# Substitutions in a minibinder against the mouse NLRP1b CARD

The surface covered by this 94-residue minibinder comprises two loops and the adjoining helices of the CARD domain of mouse NACHT, LRR and PYD domains-containing protein 1b (NLRP1b), allele 1. All structures and binding effects described here are computed and await testing by experiment.

Target sequence: HFMDQHREQLVARVTSVDPLLDKLHGLVLNEESYEAVRAENTNQDKMRKLFNLSRSWSRACKDLFYQALKETHPHLVMDLLEKS

Starting binder sequence: SLSLKEKRKILIELLEKILKMQKKGASLEEVKKEILKFKPVFNSPNAIRMAELIPDPSYLTPSGVKEQLEDAKNAPDNQIEFIGAVLVVTAENL

Folding the sequences together gives this model.
Amino acid sequence: HFMDQHREQLVARVTSVDPLLDKLHGLVLNEESYEAVRAENTNQDKMRKLFNLSRSWSRACKDLFYQALKETHPHLVMDLLEKS
Amino acid sequence: SLSLKEKRKILIELLEKILKMQKKGASLEEVKKEILKFKPVFNSPNAIRMAELIPDPSYLTPSGVKEQLEDAKNAPDNQIEFIGAVLVVTAENL
């Protein structure tokens, strides 16, 4: 899956983490998980926590994450697709 | 109303039935028809809205259905309505 292929680049380069989390809230992230990720102090730690949670995600949730990334970080997604 | 545990059981049984239908050579139309019987079960407005963002015919291939069955068995309860909604939306859009 795209997110699993590009874990390191996404941890390093995602900057608008809270808008991404808002798109995942409810269906992908329950309240406890949503708040736990938001509580991290840096973008990198937020993304690391999110990837740790993603081990329990269905394919549907990983596909929604990809759509949310395209909406919040379209140039990052485009760049990673060109390098793959 | 149905609990998430009840919805999970329904989802697993549906996916198992679809795999059996596919092994017997059922058409895509027969598979879609079976899924759409469960539209009233997987009708959360937010789940449907989000499922409309990610339609993919590969959700309904035999390998896709097998993957969804494993997800339905293993995913946390909060994902069950979304998994079901994706099946329904994909069936509607194909």
């Amino acid at each position: 899956h795209f997110m699993d292929q590009h874990r390191e680049q996404l941890v390093a380069r995602v900057t608008s983490v809270d808008p991404l989390l808002d798109k995942l809230h409810g269906l992908v992230l329950n309240e406890e998980s949503y708040e736990a990720v938001r509580a991290e102090n840096t973008n990198q730690d937020k993304m690391r926590k999110l990837f740790n949670l993603s081990r329990s995600w269905s394919r549907a949730c990983k596909d929604l994450f990809y759509q949310a990334l395209k909406e919040t970080h379209p140039h990052l997604v485009m760049d990673l697709l060109e390098k793959s | 109303s149905l609990s998430l545990k009840e919805k999970r059981k329904i989802l697993i049984e549906l996916l198992e039935k679809i795999l059996k239908m596919q092994k017997k050579g059922a058409s895509l139309e027969e598979v879609k028809k079976e899924i759409l019987k469960f539209k009233p079960v997987f009708n959360s407005p937010n789940a449907i809205r989000m499922a409309e963002l990610i339609p993919d015919p590969s959700y309904l291939t035999p390998s896709g259905v097998k993957e969804q069955l494993e997800d339905a068995k293993n995913a946390p309860d909060n994902q069950i309505e979304f998994i079901g909604a994706v099946l329904v939306v994909t069936a509607e859009n194909l």

In the starting model, binder helix 5 lies across the target loops around Leu27 and Ser58, while helix 3 reaches target Leu27 and Leu64. Helix 4 and the loop before it gather around target Arg59. Each candidate is made from, and compared with, the working design, meaning the best design up to that point.

(1) Ile83Met alters a helix 5 residue that rests against target Ser58. The substitution is expected to enhance affinity and enters the working design. Methionine touches the same serine, and binder Tyr59 gains contact with target Ala60, but these small differences do not clearly explain the gain.

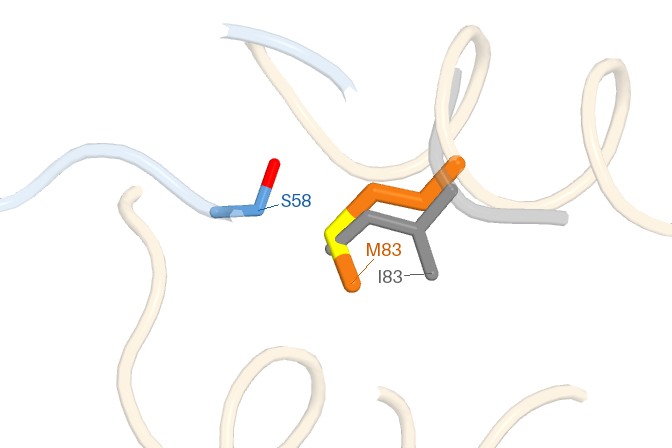
Ile83Met beside target Ser58, with the old side chain in gray, the new one in orange and the target in blue. Here and below, any dashes link polar atoms that lie close in one sampled model; the text goes by what most predictions agree on, which may be fewer bonds.

(2) Ser58Ile replaces the binder's own Ser58, a loop residue hydrogen-bonded to target Arg59. A large reduction in affinity is expected, and serine stays. Isoleucine only grazes the arginine, which also loses its salt bridge to binder Asp56 and its packing with binder Tyr59. The small hydroxyl side chain probably helps organize the loop around this charge.

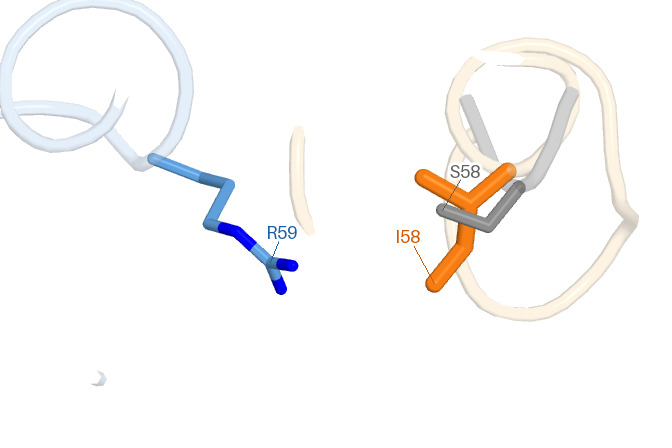
Binder Ser58Ile with target Arg59.

(3) Phe82Leu removes a helix 5 ring that contacts target Leu27, Ala60, Cys61 and Leu64. Affinity is expected to remain about the same, so the working design stands. Leucine loses target Leu27 but keeps the rest, suggesting that an aliphatic side chain can cover this hydrophobic patch adequately.

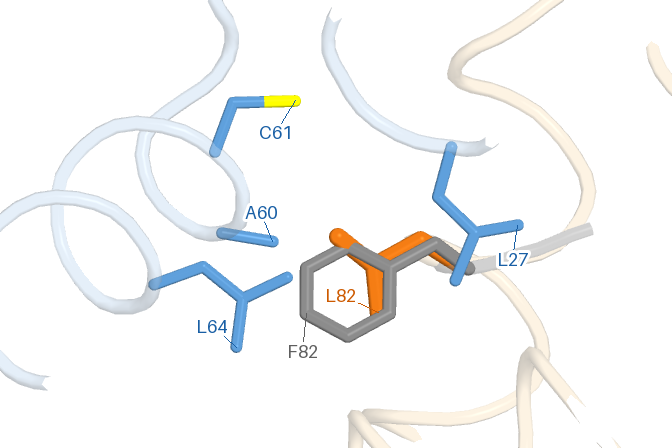
Phe82Leu with target Leu27, Ala60, Cys61 and Leu64.

(4) In helix 4, Glu67Trp replaces a residue that both lies against target Arg59 and forms a salt bridge with it. This candidate is expected to reduce affinity and is set aside. Tryptophan still touches the arginine but cannot pair with its charge, and binder Asp56, Ser58 and Tyr59 lose their contacts with it. The bulky indole may disturb the whole cluster.

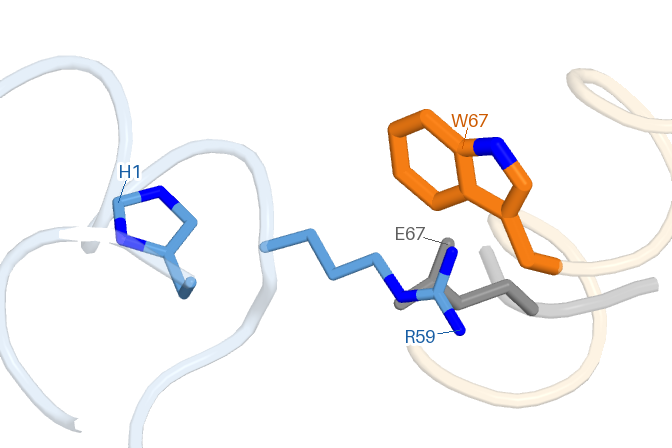
Glu67Trp with target His1 and Arg59.

(5) Ile54Met changes a loop residue in contact with target Ala60, Asp63 and Gln67. A slight enhancement of affinity is expected, and Met54 is carried forward. Methionine exchanges target Ala60 for Leu64 while retaining the others. Reaching the larger hydrophobic partner may help, although binder Asp56 now sits near the like charge of target Asp63.

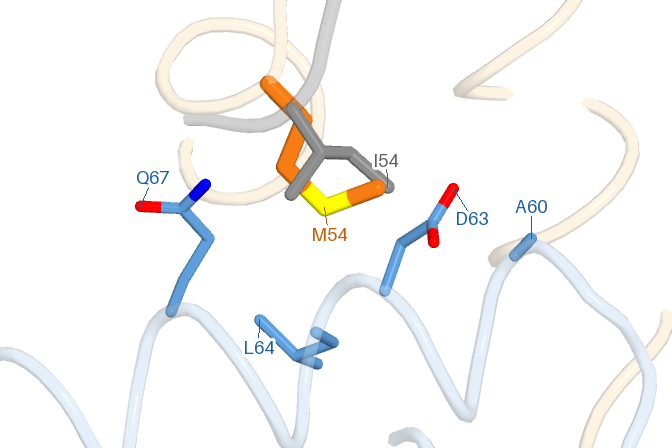
Ile54Met with target Ala60, Asp63, Leu64 and Gln67.

(6) Met50Arg puts a charge in helix 3, where methionine meets target Leu27 and Leu64. With little change in expected affinity, the candidate is not adopted. Arginine retains both leucines and adds a salt bridge to target Glu71, while binder Phe82 loses target Leu27. The cost of desolvating the charges may offset their pairing.

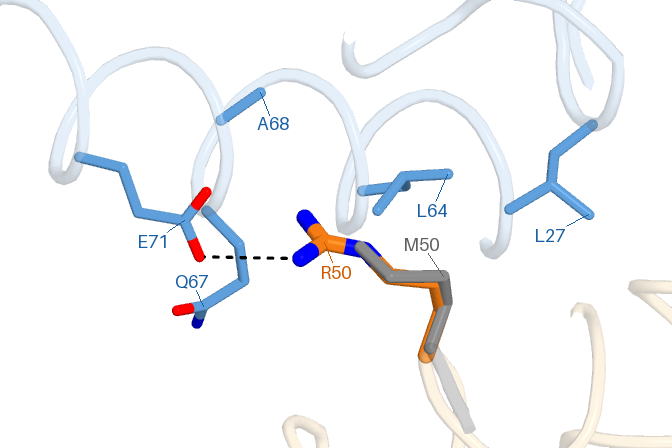
Met50Arg with target Leu27, Leu64 and Glu71.

(7) Met83Ile restores the starting residue at the helix 5 position touching target Ser58. The reversal is expected to leave affinity essentially unchanged, and Met83 remains. Isoleucine touches the same serine, and binder Gln79 and Val86 gain contacts with target Ser56 and Ala60, respectively. Methionine's earlier advantage thus seems to depend on context.

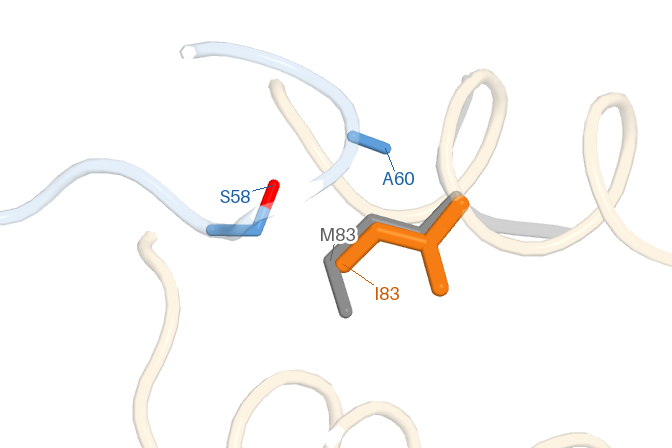
Met83Ile with target Ser58 and Ala60.

(8) Met54Ile, Ala75Ser and Gln79Asn are made together. Binder Met54 contacts target Asp63, Leu64 and Gln67, and loop residue Ala75 skims target Ser56 and Ser58. Gln79, in helix 5, lies against target Trp57 and Cys61 and hydrogen-bonds to the backbone and side chain of target Ser58. The combination is expected to reduce affinity greatly and is discarded. Ser75 and Asn79 each bond to that serine's backbone, but Asn79 misses its side chain and target Trp57. Shortening residue 79 may contribute, though its effect is not isolated.

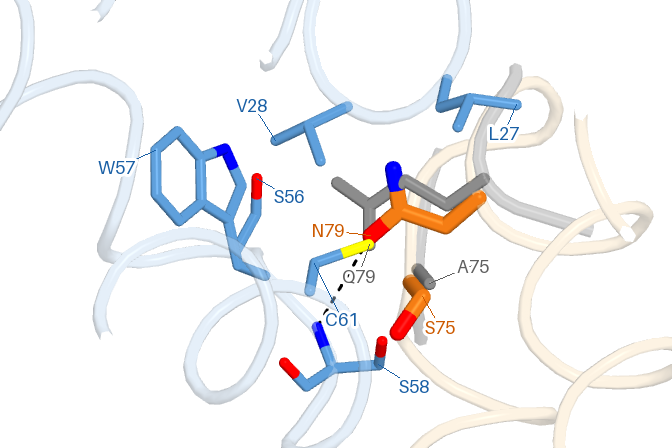
Gln79Asn and Ala75Ser with target Ser56, Trp57, Ser58 and Cys61.

(9) Asn78Met replaces a helix 5 residue that hydrogen-bonds to the backbone of target Val28 and touches target Asn30. Expected affinity hardly moves, and asparagine is retained. Methionine gives up the bond and lies against target Gly26 and Asn30, so packing may compensate for the polar contact.

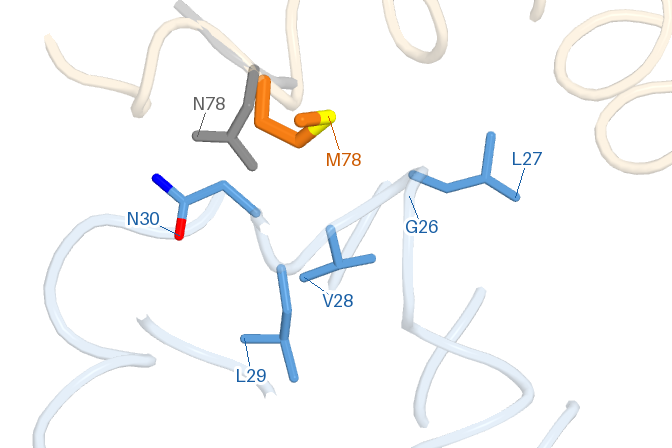
Asn78Met with the target loop from Gly26 to Asn30.

(10) Gln79Glu converts the amide that contacts target Trp57, Ser58 and Cys61 into a carboxylate of similar shape. Affinity is expected to be sharply reduced, so glutamine stays. Glutamate keeps the same contacts, which points to charge as the likely cause. A carboxylate is costly to shield from water and, unlike an amide, cannot donate a hydrogen bond to a backbone carbonyl.

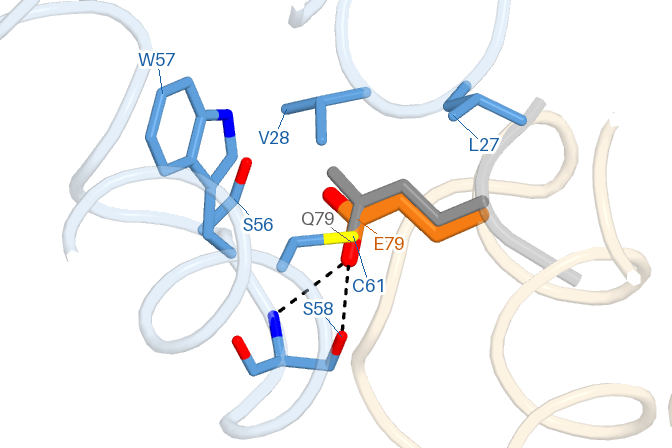
Gln79Glu with target Trp57, Ser58 and Cys61.

(11) Asn78Glu places the same charge one position earlier, where asparagine contacts target Val28 and Asn30. No appreciable change in affinity is expected, and the working design is kept. Glutamate loses the backbone hydrogen bond but still touches target Asn30, again suggesting that this bond is dispensable.

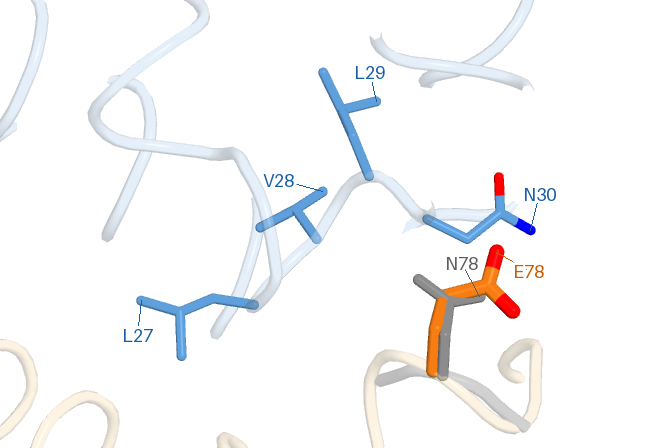
Asn78Glu with the target loop from Leu27 to Asn30.

(12) This candidate combines Leu53Ile, Gln79Asp and Gly84Ile. Leu53 in helix 3 brushes target Gln67 and Glu71, Gln79 engages target Trp57, Ser58 and Cys61, and Gly84 in helix 5 has no persistent target contact. The set is expected to reduce affinity substantially and is dropped. Ile53 settles against target Gln67, Ile84 stays off the interface, and Asp79 keeps the hydrogen bonds but loses target Trp57. Given candidate 10, the acid is a plausible cause, although the other substitutions may contribute.

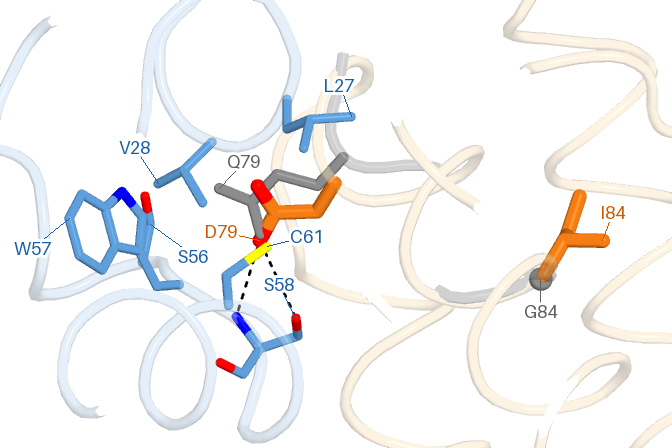
Gln79Asp and Gly84Ile with target Trp57, Ser58 and Cys61.

(13) Phe82Met exchanges the ring covering target Leu27, Ala60, Cys61 and Leu64 for a flexible chain. Reduced affinity is expected, and the substitution is not kept. Methionine reaches only target Cys61 and Leu64. Since leucine retains target Ala60 and is tolerated, a ring or branched side chain probably fills this patch better.

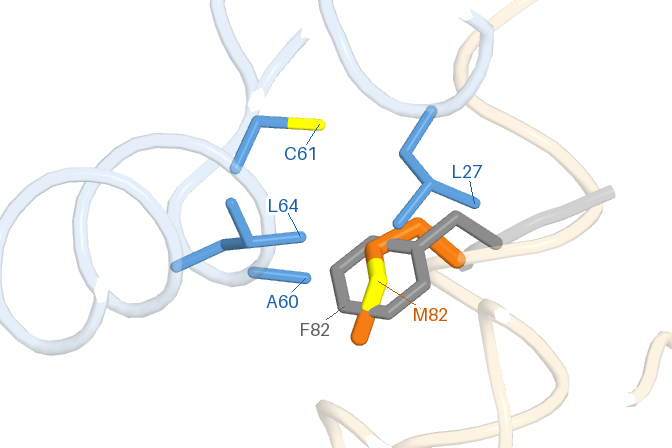
Phe82Met with target Leu27, Ala60, Cys61 and Leu64.

(14) Met50Arg, Met54Ile and Ser63Glu change the two binder methionines that meet at target Leu64, along with a helix 4 serine outside the interface. Together they are expected to have little effect on affinity, and none is adopted. Arg50 keeps target Leu27 and Leu64 and here hydrogen-bonds to the backbone of target Lys23 and His25. Ile54 returns to target Ala60, Glu63 makes no lasting contact, and binder Asp56 loses its salt bridge to target Arg59. Gains and losses may cancel.

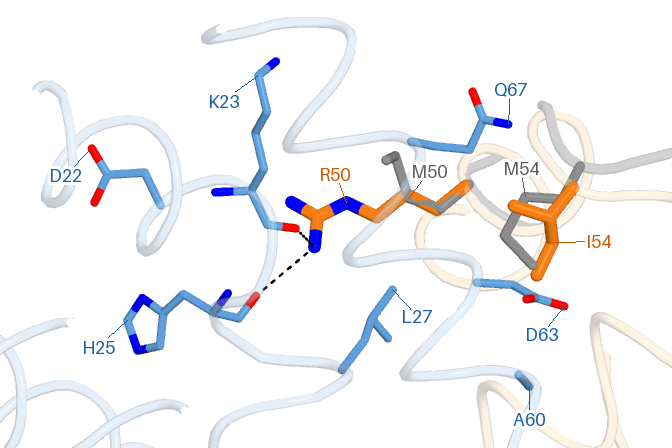
Met50Arg and Met54Ile with target Lys23, His25, Leu27, Ala60, Asp63 and Gln67.

(15) Met50Phe introduces a ring where methionine touches target Leu27 and Leu64. The expected result is a large reduction in affinity, so the working design is unchanged. Phenylalanine contacts both leucines, but binder Phe82 loses target Leu27 and binder Asn78 loses target Asn30. A rigid ring may fit poorly in a space that accommodates the flexible chains of methionine and arginine.

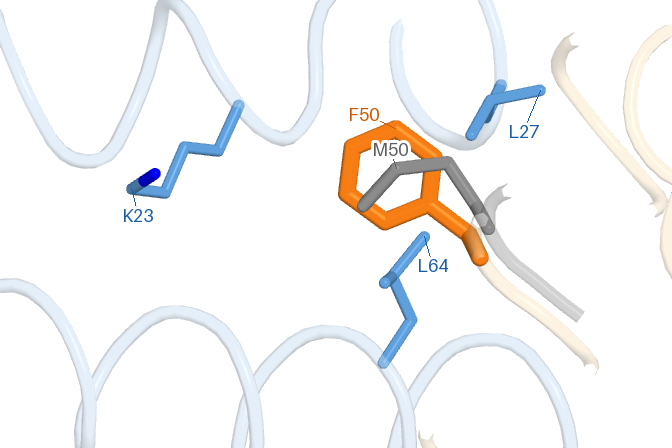
Met50Phe with target Lys23, Leu27 and Leu64.

(16) Pro40Ser, Met50Arg and Phe82Leu are introduced together. Pro40 in helix 2 has no stable target contact, whereas Met50 and Phe82 share target Leu27 and Leu64. This candidate is expected to enhance affinity and becomes the working design. Arg50 keeps both leucines and pairs with target Glu71, despite approaching the like charge of target Lys23. Leu82 covers target Ala60, Cys61 and Leu64, and Ser40 remains off the interface. Met50Arg and Phe82Leu are each neutral in earlier candidates, so the gain may arise from their combination, from Pro40Ser, or from both.

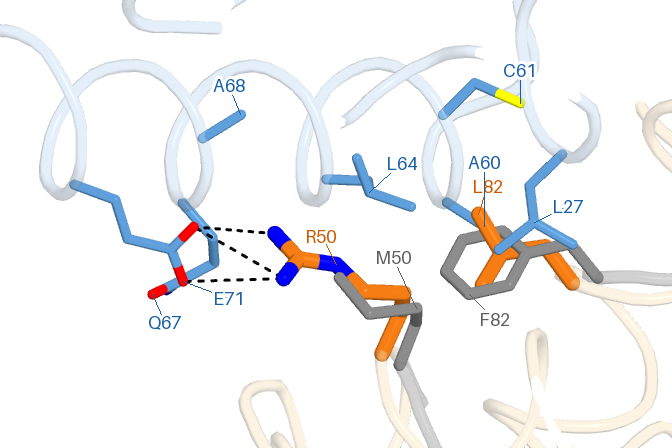
Phe82Leu and Met50Arg with target Leu27, Ala60, Cys61, Leu64 and Glu71.

(17) Ser58Asp, Gln79Asp and Met83Leu alter the binder serine bonded to target Arg59 and two helix 5 residues that contact target Ser58. Greatly reduced affinity is expected, and the candidate is rejected. The binder cannot be placed reliably on the target, so no contacts are available to explain the result.

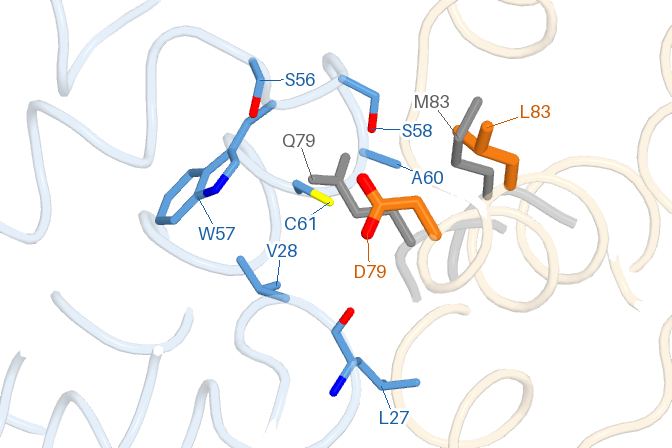
Gln79Asp and Met83Leu with target Ser56, Trp57, Ser58, Ala60 and Cys61.

(18) Gln79Asp alone shortens a side chain that now bonds to the backbone of target Ser56, besides contacting target Trp57, Ser58 and Cys61. It is expected to reduce affinity severely, and Gln79 is retained. Aspartate holds target Ser58 and Cys61 but loses Ser56 and Trp57. As glutamate also fares badly, negative charge is the likely shared problem, perhaps compounded here by shorter reach.

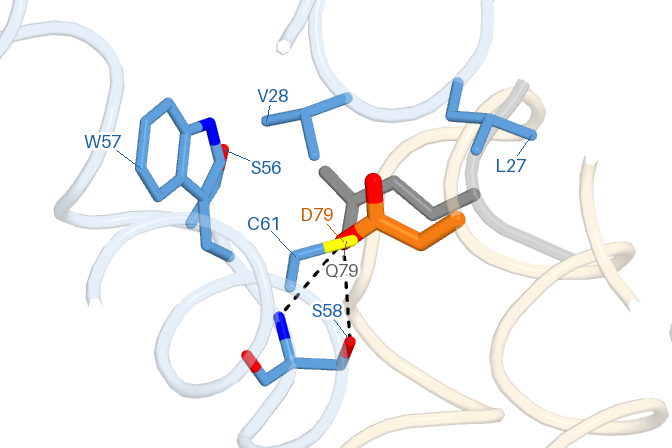
Gln79Asp with target Ser56, Trp57, Ser58 and Cys61.

(19) Leu53Glu, Asn78Met and Gln79Asn are combined. Leu53 lightly touches target Gln67 and Glu71, Asn78 contacts target Val28 and Asn30, and Gln79 engages target Ser56 to Ser58 and Cys61. Affinity is expected to hold roughly steady, and the working design stands. Glu53 sits near the like charge of target Glu71, Met78 spreads over target Gly26, Leu27, Val28 and Asn30, and Asn79 bonds to both the backbone and side chain of target Ser58. In contrast to candidate 8, the shorter amide is tolerated, possibly because the side-chain bond survives or Met78 adds packing.

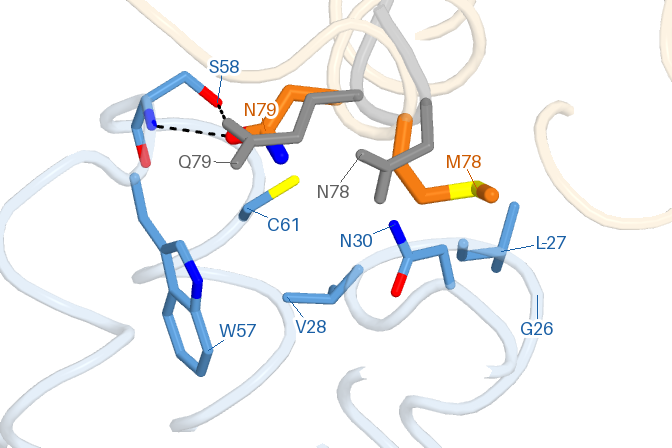
Gln79Asn and Asn78Met with target Gly26, Leu27, Val28, Asn30, Ser58 and Cys61.

The best design overall is candidate 16, which carries Pro40Ser, Met50Arg, Ile54Met, Phe82Leu and Ile83Met. Its interface is modelled with confidence, and together these substitutions are expected to enhance affinity greatly over the starting binder.

Final binder sequence: SLSLKEKRKILIELLEKILKMQKKGASLEEVKKEILKFKSVFNSPNAIRRAELMPDPSYLTPSGVKEQLEDAKNAPDNQIELMGAVLVVTAENL

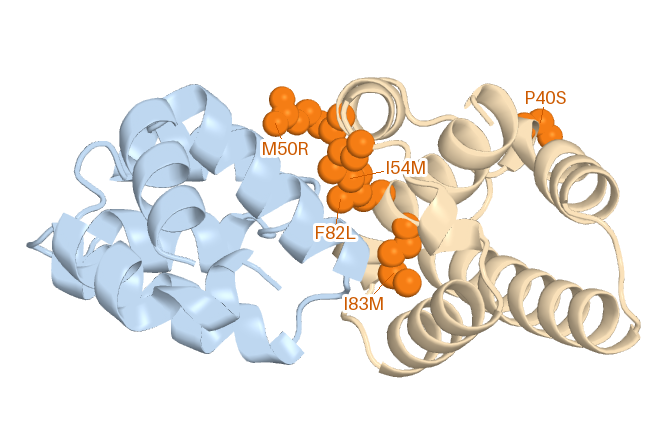
The final complex, with the target in pale blue, the binder in pale orange and side chains that differ from the start as orange spheres.

Against this target, the predictions favor a neutral amide at binder position 79, preferably glutamine, to hydrogen-bond with the loop around target Ser58. They also favor surrounding target Arg59 with the binder's acidic Asp56 and Glu67, small polar Ser58 and aromatic Tyr59. The hydrophobic patch around target Leu64 is best served by leucine or phenylalanine at binder position 82, flexible arginine or methionine at 50 and, by a slight margin, methionine at 54. The best-ranked arrangement has Arg50 and Leu82 alongside Ser40. Binder position 78 accepts varied chemistry, and methionine at 83 does at least as well as isoleucine. The substitutions to avoid for predicted affinity are an acid at 79, isoleucine at 58 and phenylalanine at 50, followed by tryptophan at 67 and methionine at 82.